The site on the target, ribosomal RNA small subunit methyltransferase J from Cellvibrionales, posed a mixed chemical problem. An alanine-rich helix offered a shallow nonpolar surface, while the loops on either side presented charged side chains and backbone groups that are costly to strip of water. The binder was a 116-residue nanobody, numbered here sequentially along its chain. All structures and binding outcomes below were computed, and none was measured.

Target sequence: MQLAVTAADESHVPAAEALADALAIPYLGVTPEKFINQYPFILRRGDMLQLCATGRKAPGPVGVDFVSGAAAHRRKYGGGKGQQIAKAAGIRSGFYPRIVDATAGLGRDAFVLASLGSEVRMLERNPVVYALLEDGVRRLRQAAEMDRELGPIAERLVLEPRVDSAVAWLAAQEQESIPVIYLDPMFPSRDKSAKVKKEMVAFHEIVGSDEDADGLLEPACAACYYRTVVKRPRLAPDLNGQAPSLRFEGKSGRFDIYTRHGIPG

Starting nanobody: QVQLQESGGGLVQPGGSLRLSCAASGDISNIKATGWYRQSPGKQRELVATITSSGLAAHVYSVKGRFTISRENAKNAWYLQMNSLKPEDTGVYYCHAIVKKIGKSWGQGTQVTVSS

Backbone model:
Amino acid sequence: MQLAVTAADESHVPAAEALADALAIPYLGVTPEKFINQYPFILRRGDMLQLCATGRKAPGPVGVDFVSGAAAHRRKYGGGKGQQIAKAAGIRSGFYPRIVDATAGLGRDAFVLASLGSEVRMLERNPVVYALLEDGVRRLRQAAEMDRELGPIAERLVLEPRVDSAVAWLAAQEQESIPVIYLDPMFPSRDKSAKVKKEMVAFHEIVGSDEDADGLLEPACAACYYRTVVKRPRLAPDLNGQAPSLRFEGKSGRFDIYTRHGIPG
Amino acid sequence: QVQLQESGGGLVQPGGSLRLSCAASGDISNIKATGWYRQSPGKQRELVATITSSGLAAHVYSVKGRFTISRENAKNAWYLQMNSLKPEDTGVYYCHAIVKKIGKSWGQGTQVTVSS
């Protein structure tokens, strides 16, 4: 997939050039965010880093925004998706286990877990997704200096240095050293559910096929102390063909839980 | 207890190569995973590469393509081949092992200096 970097304006040129060099892809200068016929996707370095599909009918840009959207959603404790992910991870009043999100992607679930009170360490091996996520974390930390509600969340959300294998990373962890491990592996063949928005289609074209998701399970289960939590589409087969200890099902998805030790209380 | 001993550090010019070795002794039957960390001046110790007993390896991207971790189970040793060295690779390199029921075990460190 062809990809290039642009700067949104002159003030962002140094950062755009550095990004292009780090990713070993072309830098096109200060240009409009859309290019017909040359590059199907552009990383646009502005205040927010955005992945932009080009062309007249292109979907909207993809970026990581922990500040505007998620800040508005912190008030939704006591129901919905936040409640189910908290239950799956074992988060409750007085108990906020440290979590490793080994397939962080754009960091949406990791941000929810951090908002709920847990320290979350994120792994992401795709260089483009990592760049978007790193930018989102950077902007969150900047906003936290001026927003008292964001400060604690920003402190709890940590992006690990990028490694070339999450499976090997997990396999190298001390046995039972990580309270909770969270996996939301991407699927190469996605159905046309509500999660297939135009910006998500563009995202999958950039990411492409990735590391074998089944291989994550055994090392994750060995490394976790309390549990490994796997987010799945509702009808997806069990990860690695292994039946979970517990399953929490919802309308659009489920959490498969592989337990080792009981949660306190 | 597991004791770890590094060797192979030294002074090298940019673009040069070094091969670090780590030998393990003591109660080695419970070693699950092994690897290398480094500590640059003024910085925290950071992961460089790790490898399991089955040979499954991970490298941080700052060294990918230049460094290769390997493991020789029969000798309870693992290695870091470092090629195309850069000044920013300068630091103290520590071998480590994850030992079942004990946790991390560390070597004493070996200095690698990349300087023109």

In the starting model, binder Ala33 in CDR1 and Thr50, Thr52, Leu56 and Ala58 in CDR2 covered the target helix from Val167 to Ala172. Binder His59, Tyr61 and Lys64 met the preceding loop, from Arg162 to Asp164, while binder Lys32 and Ile98 met Gln173 and Glu174 in the following loop. Each candidate was built on, and compared with, the best design so far.

In this binder, the CDR3 substitution I98A reduced predicted binding. Ile98 had rested against target Glu174, whereas the alanine variant could not be placed reliably on the target. A methyl group probably fell short of the nonpolar stem of the glutamate, which isoleucine could reach.

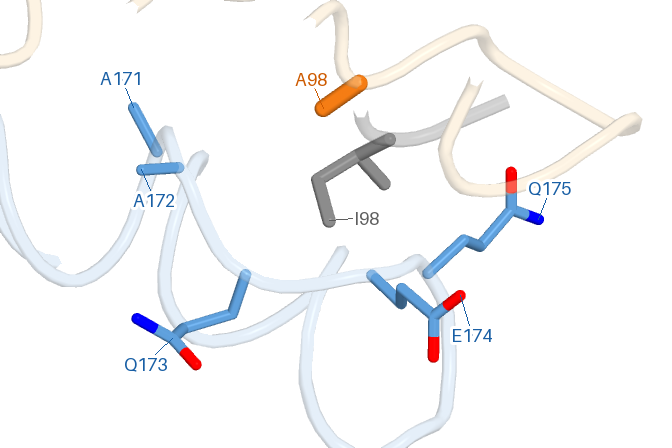
The I98A substitution beside target Ala171 to Gln175, with the old side chain gray, the new one orange and the target's residues blue. Dashes in these pictures mark polar contacts in a single prediction; only those that persist from model to model count as bonds in the text.

With K100R+G103I in place, predicted binding fell. In CDR3, Lys100 had only grazed target Gln175, and Gly103 had grazed Glu174. The variant gave no dependable binding geometry. Arginine preserved the charge, while isoleucine added branched bulk at a flexible position, but neither could be blamed individually.

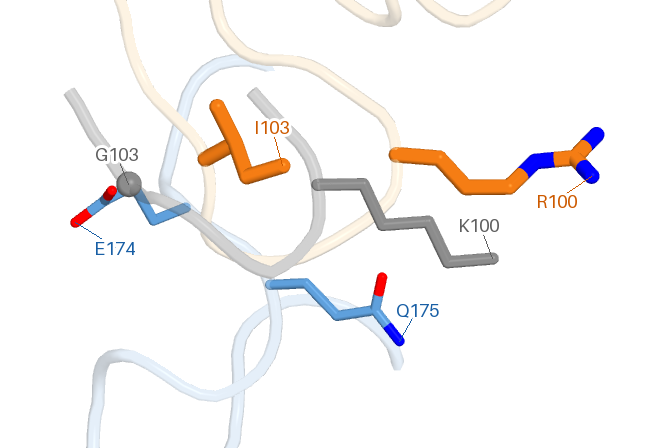
The K100R+G103I substitutions with target Glu174 and Gln175.

By the model's reckoning, the G103K variant was a weaker binder than the best design so far, still the starting sequence. Lysine might have paired with target Glu174, which Gly103 had brushed, but the model settled on no clear arrangement of the complex. A long side chain may have suited this part of the loop poorly, whatever its charge.

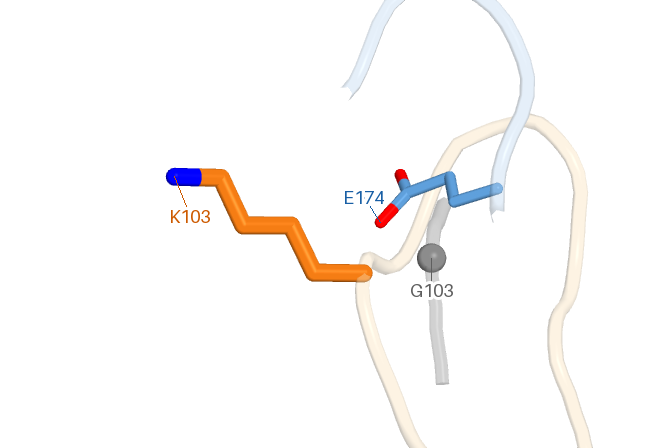
The G103K substitution with target Glu174.

The A57E substitution in CDR2 greatly boosted predicted affinity for the target and was carried forward. Like the alanine before it, Glu57 made only marginal contact with target Asp164, Ser165 and Ala168, and the neighboring binder Leu56 lost its contact with Val167. These contacts did not explain the gain, particularly with a new acid near Asp164.

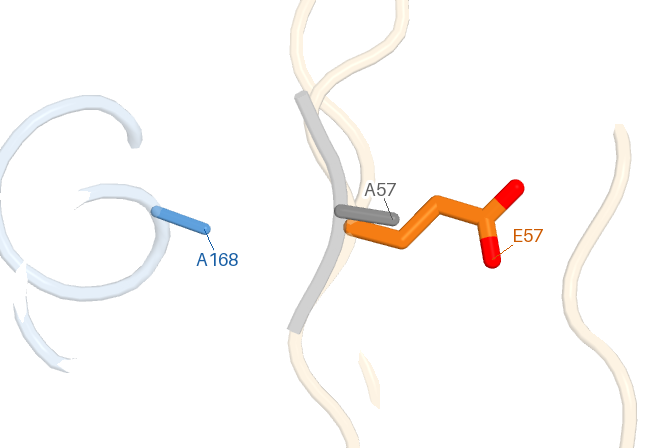
The A57E substitution with target Ala168.

The sequence containing T52S was predicted to bind far more loosely. Thr52 in CDR2 had sat against target Ala171 and Ala172, and with serine the model found no trustworthy placement. Serine keeps the hydroxyl but lacks the methyl group, suggesting that this small nonpolar branch mattered for fitting the alanine face of the helix.

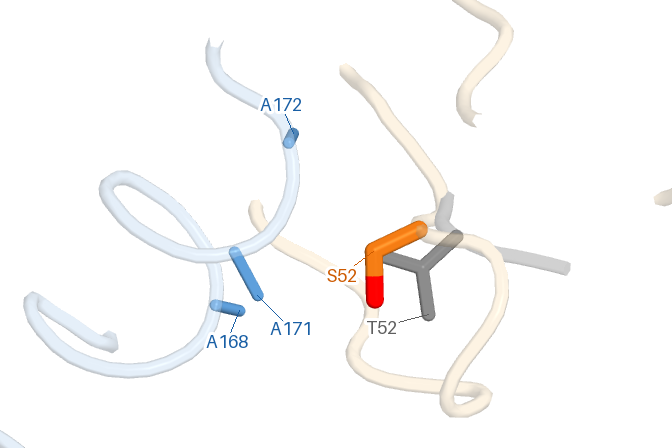
The T52S variant laid onto the earlier design's pose, with target Ala168, Ala171 and Ala172.

With V99F introduced, predicted affinity rose, and the substitution joined A57E in the best design so far. Neither valine nor phenylalanine at this CDR3 position touched the target consistently, but binder Gly103 gained a hydrogen bond from its backbone to target Glu174. The aromatic ring may have acted indirectly by adjusting the shape of the loop.

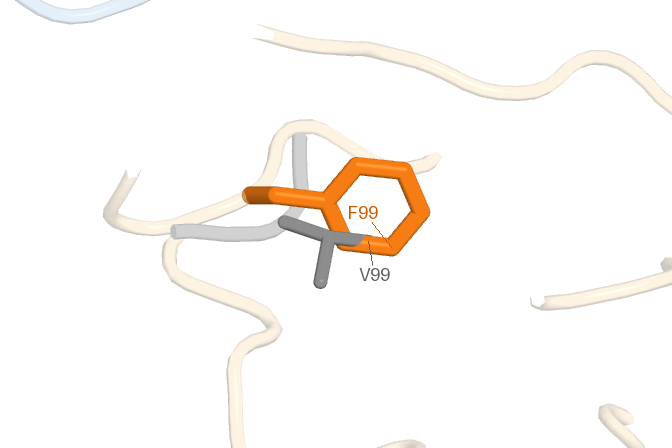
The V99F substitution, with no target residue close enough to be drawn.

In this binder, K104E sharply reduced predicted binding. Lys104 in CDR3 had lain at the fringe of target Glu174, and its replacement put one carboxylate close to another. Repulsion, together with loss of a complementary positive charge, was the likely cause.

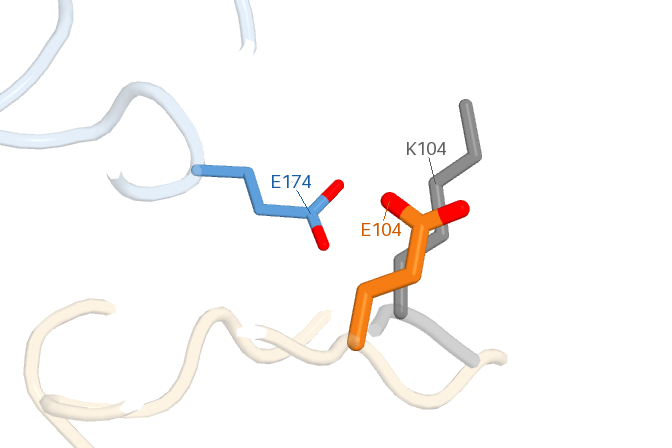
The K104E substitution with target Glu174.

With K100Y in place, predicted binding stayed about level, and the candidate was not adopted. Tyrosine skimmed target Gln175 just as lysine had. Exchanging a charge for an aromatic ring apparently mattered little at this peripheral position.

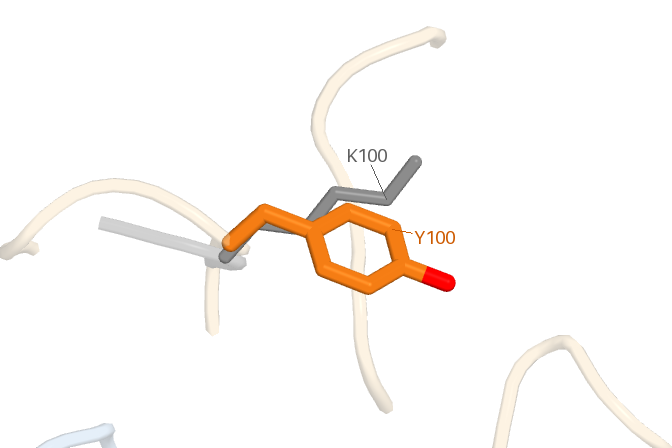
The K100Y substitution, with no target residue near enough to be shown.

By the model's reckoning, the K100Y+K104E variant was a weaker binder than the best design so far. Tyr100 remained in glancing contact with target Gln175, and Glu104 again approached the like charge of Glu174. Given the two single substitutions, the loss most plausibly came from Glu104.

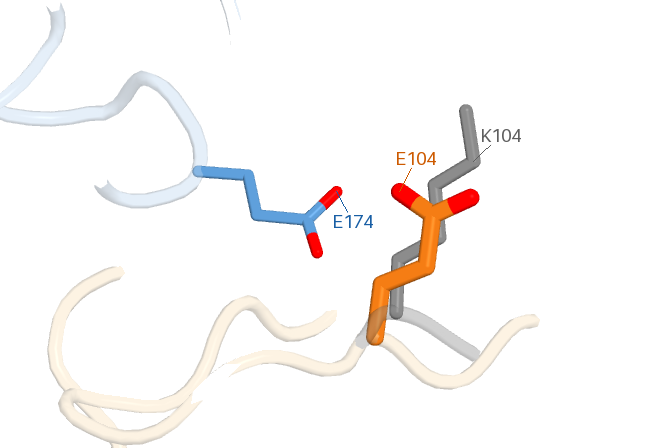
The K104E substitution of this candidate with target Glu174.

The L56I substitution in CDR2 severely compromised predicted affinity. Leu56 had lain against target Ala168, whereas isoleucine leaned on Val167. Elsewhere, binder Thr50 gained contact with Ala168 and Ile98 with Ala172 and Gln173, while Ala33 lost its hold on Ala172. Moving the side-chain branch closer to the backbone seemed to shift the fit along the helix, and the new contacts did not compensate.

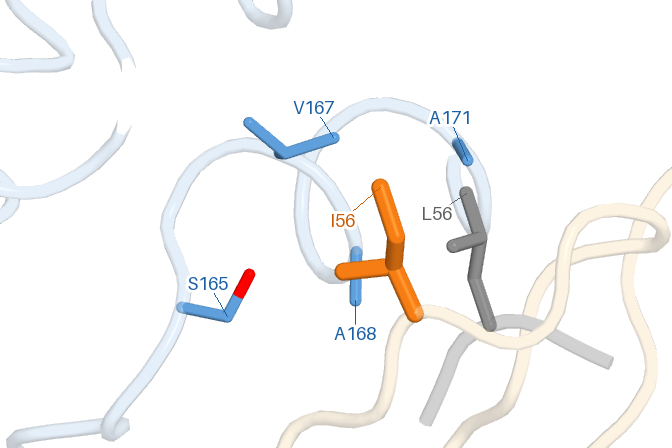
The L56I substitution with target Ser165, Val167, Ala168 and Ala171.

The sequence containing L56S was predicted to bind more loosely. Serine scarcely reached target Ala168, leaving little of the nonpolar contact that leucine had made. Taken with the larger loss for isoleucine, this suggested that the position depended on shape as well as hydrophobicity.

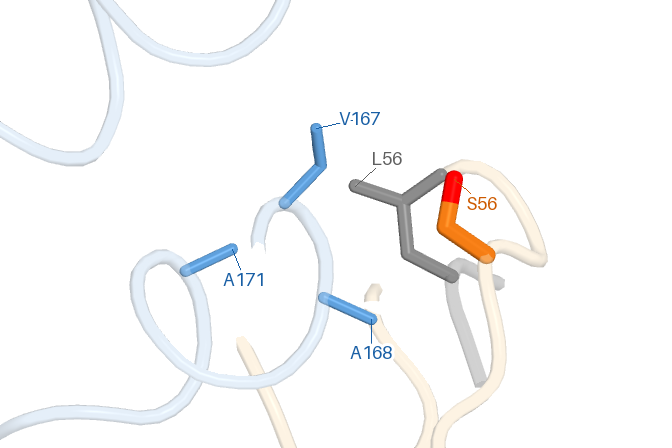
The L56S substitution with target Val167, Ala168 and Ala171.

With K100Y+G103P introduced, predicted affinity rose, and both substitutions were carried forward. Tyr100 stayed at the margin of target Gln175. Pro103 touched Glu174 only lightly and lacked the backbone hydrogen bond of Gly103, but the backbone of binder Lys104 now bonded to Glu174 instead. Because K100Y alone had been neutral on the same background, proline was the likelier source of the gain, although it was never tested alone. Its ring may have fixed a useful turn in a way that lysine or isoleucine could not.

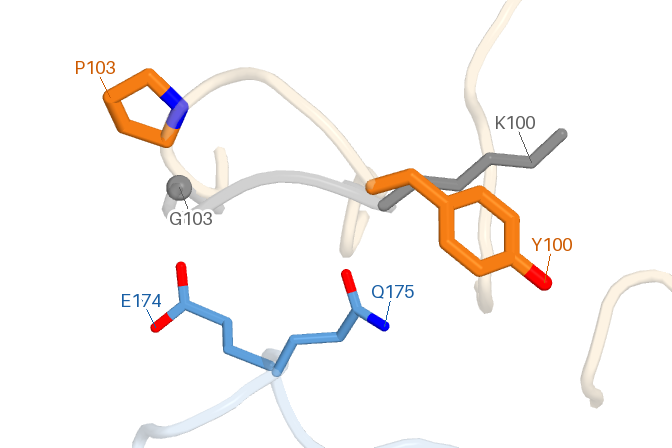
The K100Y+G103P substitutions with target Glu174 and Gln175.

In this binder, T50W+Y100S greatly reduced predicted binding. Thr50 in CDR2 had rested on target Ala172, but the variant docked differently, with Trp50 hydrogen bonding to the backbone of target Ser11 and lying against Pro14. Ser100 kept no persistent contact, losing tyrosine's light touch on Gln175. The indole may have been too large for the original interface, though the two substitutions were not separated.

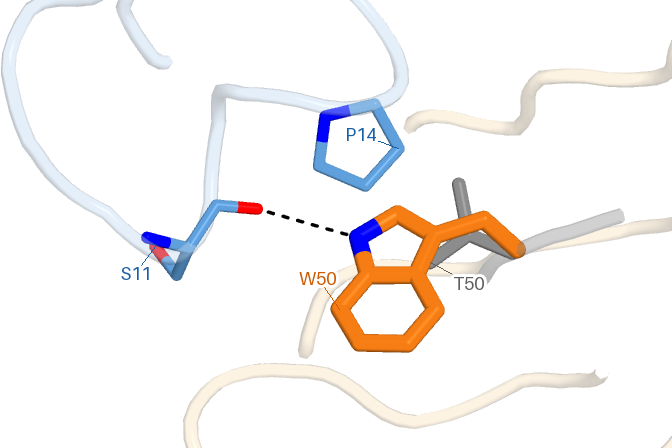
The T50W substitution with target Ser11 and Pro14, with the old binder laid onto the new pose.

With K104E in place, now on the Pro103 background, predicted binding fell. Lys104 had both hydrogen bonded through its backbone to target Glu174 and lain against that residue. Glu104 kept the hydrogen bond but traded the side-chain contact for an encounter between like charges, again pointing to repulsion.

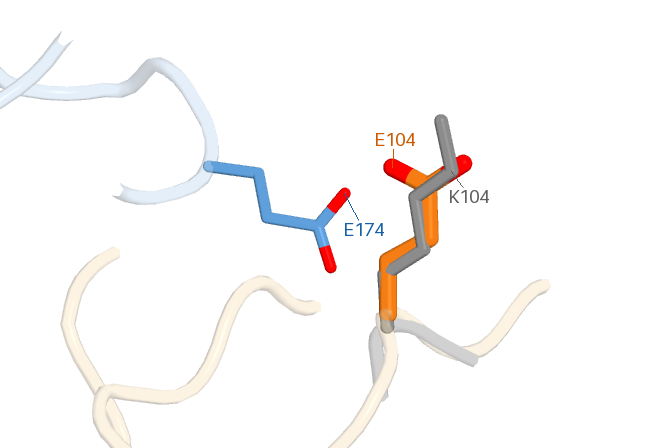
The K104E substitution in the Pro103 background, with target Glu174.

The best design overall carried A57E+V99F+K100Y+G103P. It was predicted to bind far better than the starting nanobody, and its interface was modelled with confidence.

Final nanobody: QVQLQESGGGLVQPGGSLRLSCAASGDISNIKATGWYRQSPGKQRELVATITSSGLEAHVYSVKGRFTISRENAKNAWYLQMNSLKPEDTGVYYCHAIFYKIPKSWGQGTQVTVSS

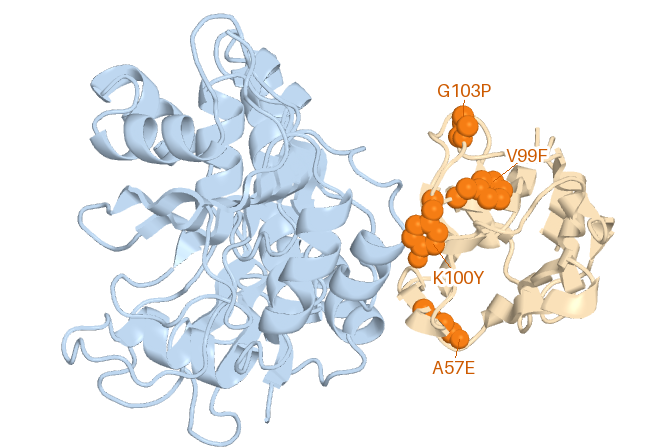
The whole final complex, with the target pale blue, the binder pale orange and the side chains that differ from the start as orange spheres.

For this target, the predictions favored closely fitted, modestly sized side chains over the helix. Binder Leu56 and Ala58 covered target Ala168, Thr52 covered Ala171 and Ala172, and Ala33 and Thr50 also met Ala172. Leucine at 56 and threonine at 52 were preferred even to close chemical relatives.

The flanking loops supplied polar anchors, which the final model retained although they were never varied. Binder His59 and Tyr61 paired backbone to backbone with target Asp164 and Arg162, respectively, Lys64 formed a salt bridge with Asp164, and Lys32 hydrogen bonded to the backbone of Gln173. Around target Glu174, the predictions favored a substantial nonpolar side chain at binder position 98, lysine at 104 and, probably, proline at 103. They also favored Glu57 and Phe99, which made little or no direct contact, and tolerated either lysine or tyrosine at 100.

The predictions argued against shortening the side chains at 52, 56 or 98, against isoleucine at 56 or lysine at 103, and consistently against an acid at 104. Less certainly, because these were tried only in pairs, they disfavored isoleucine at 103 and tryptophan at 50.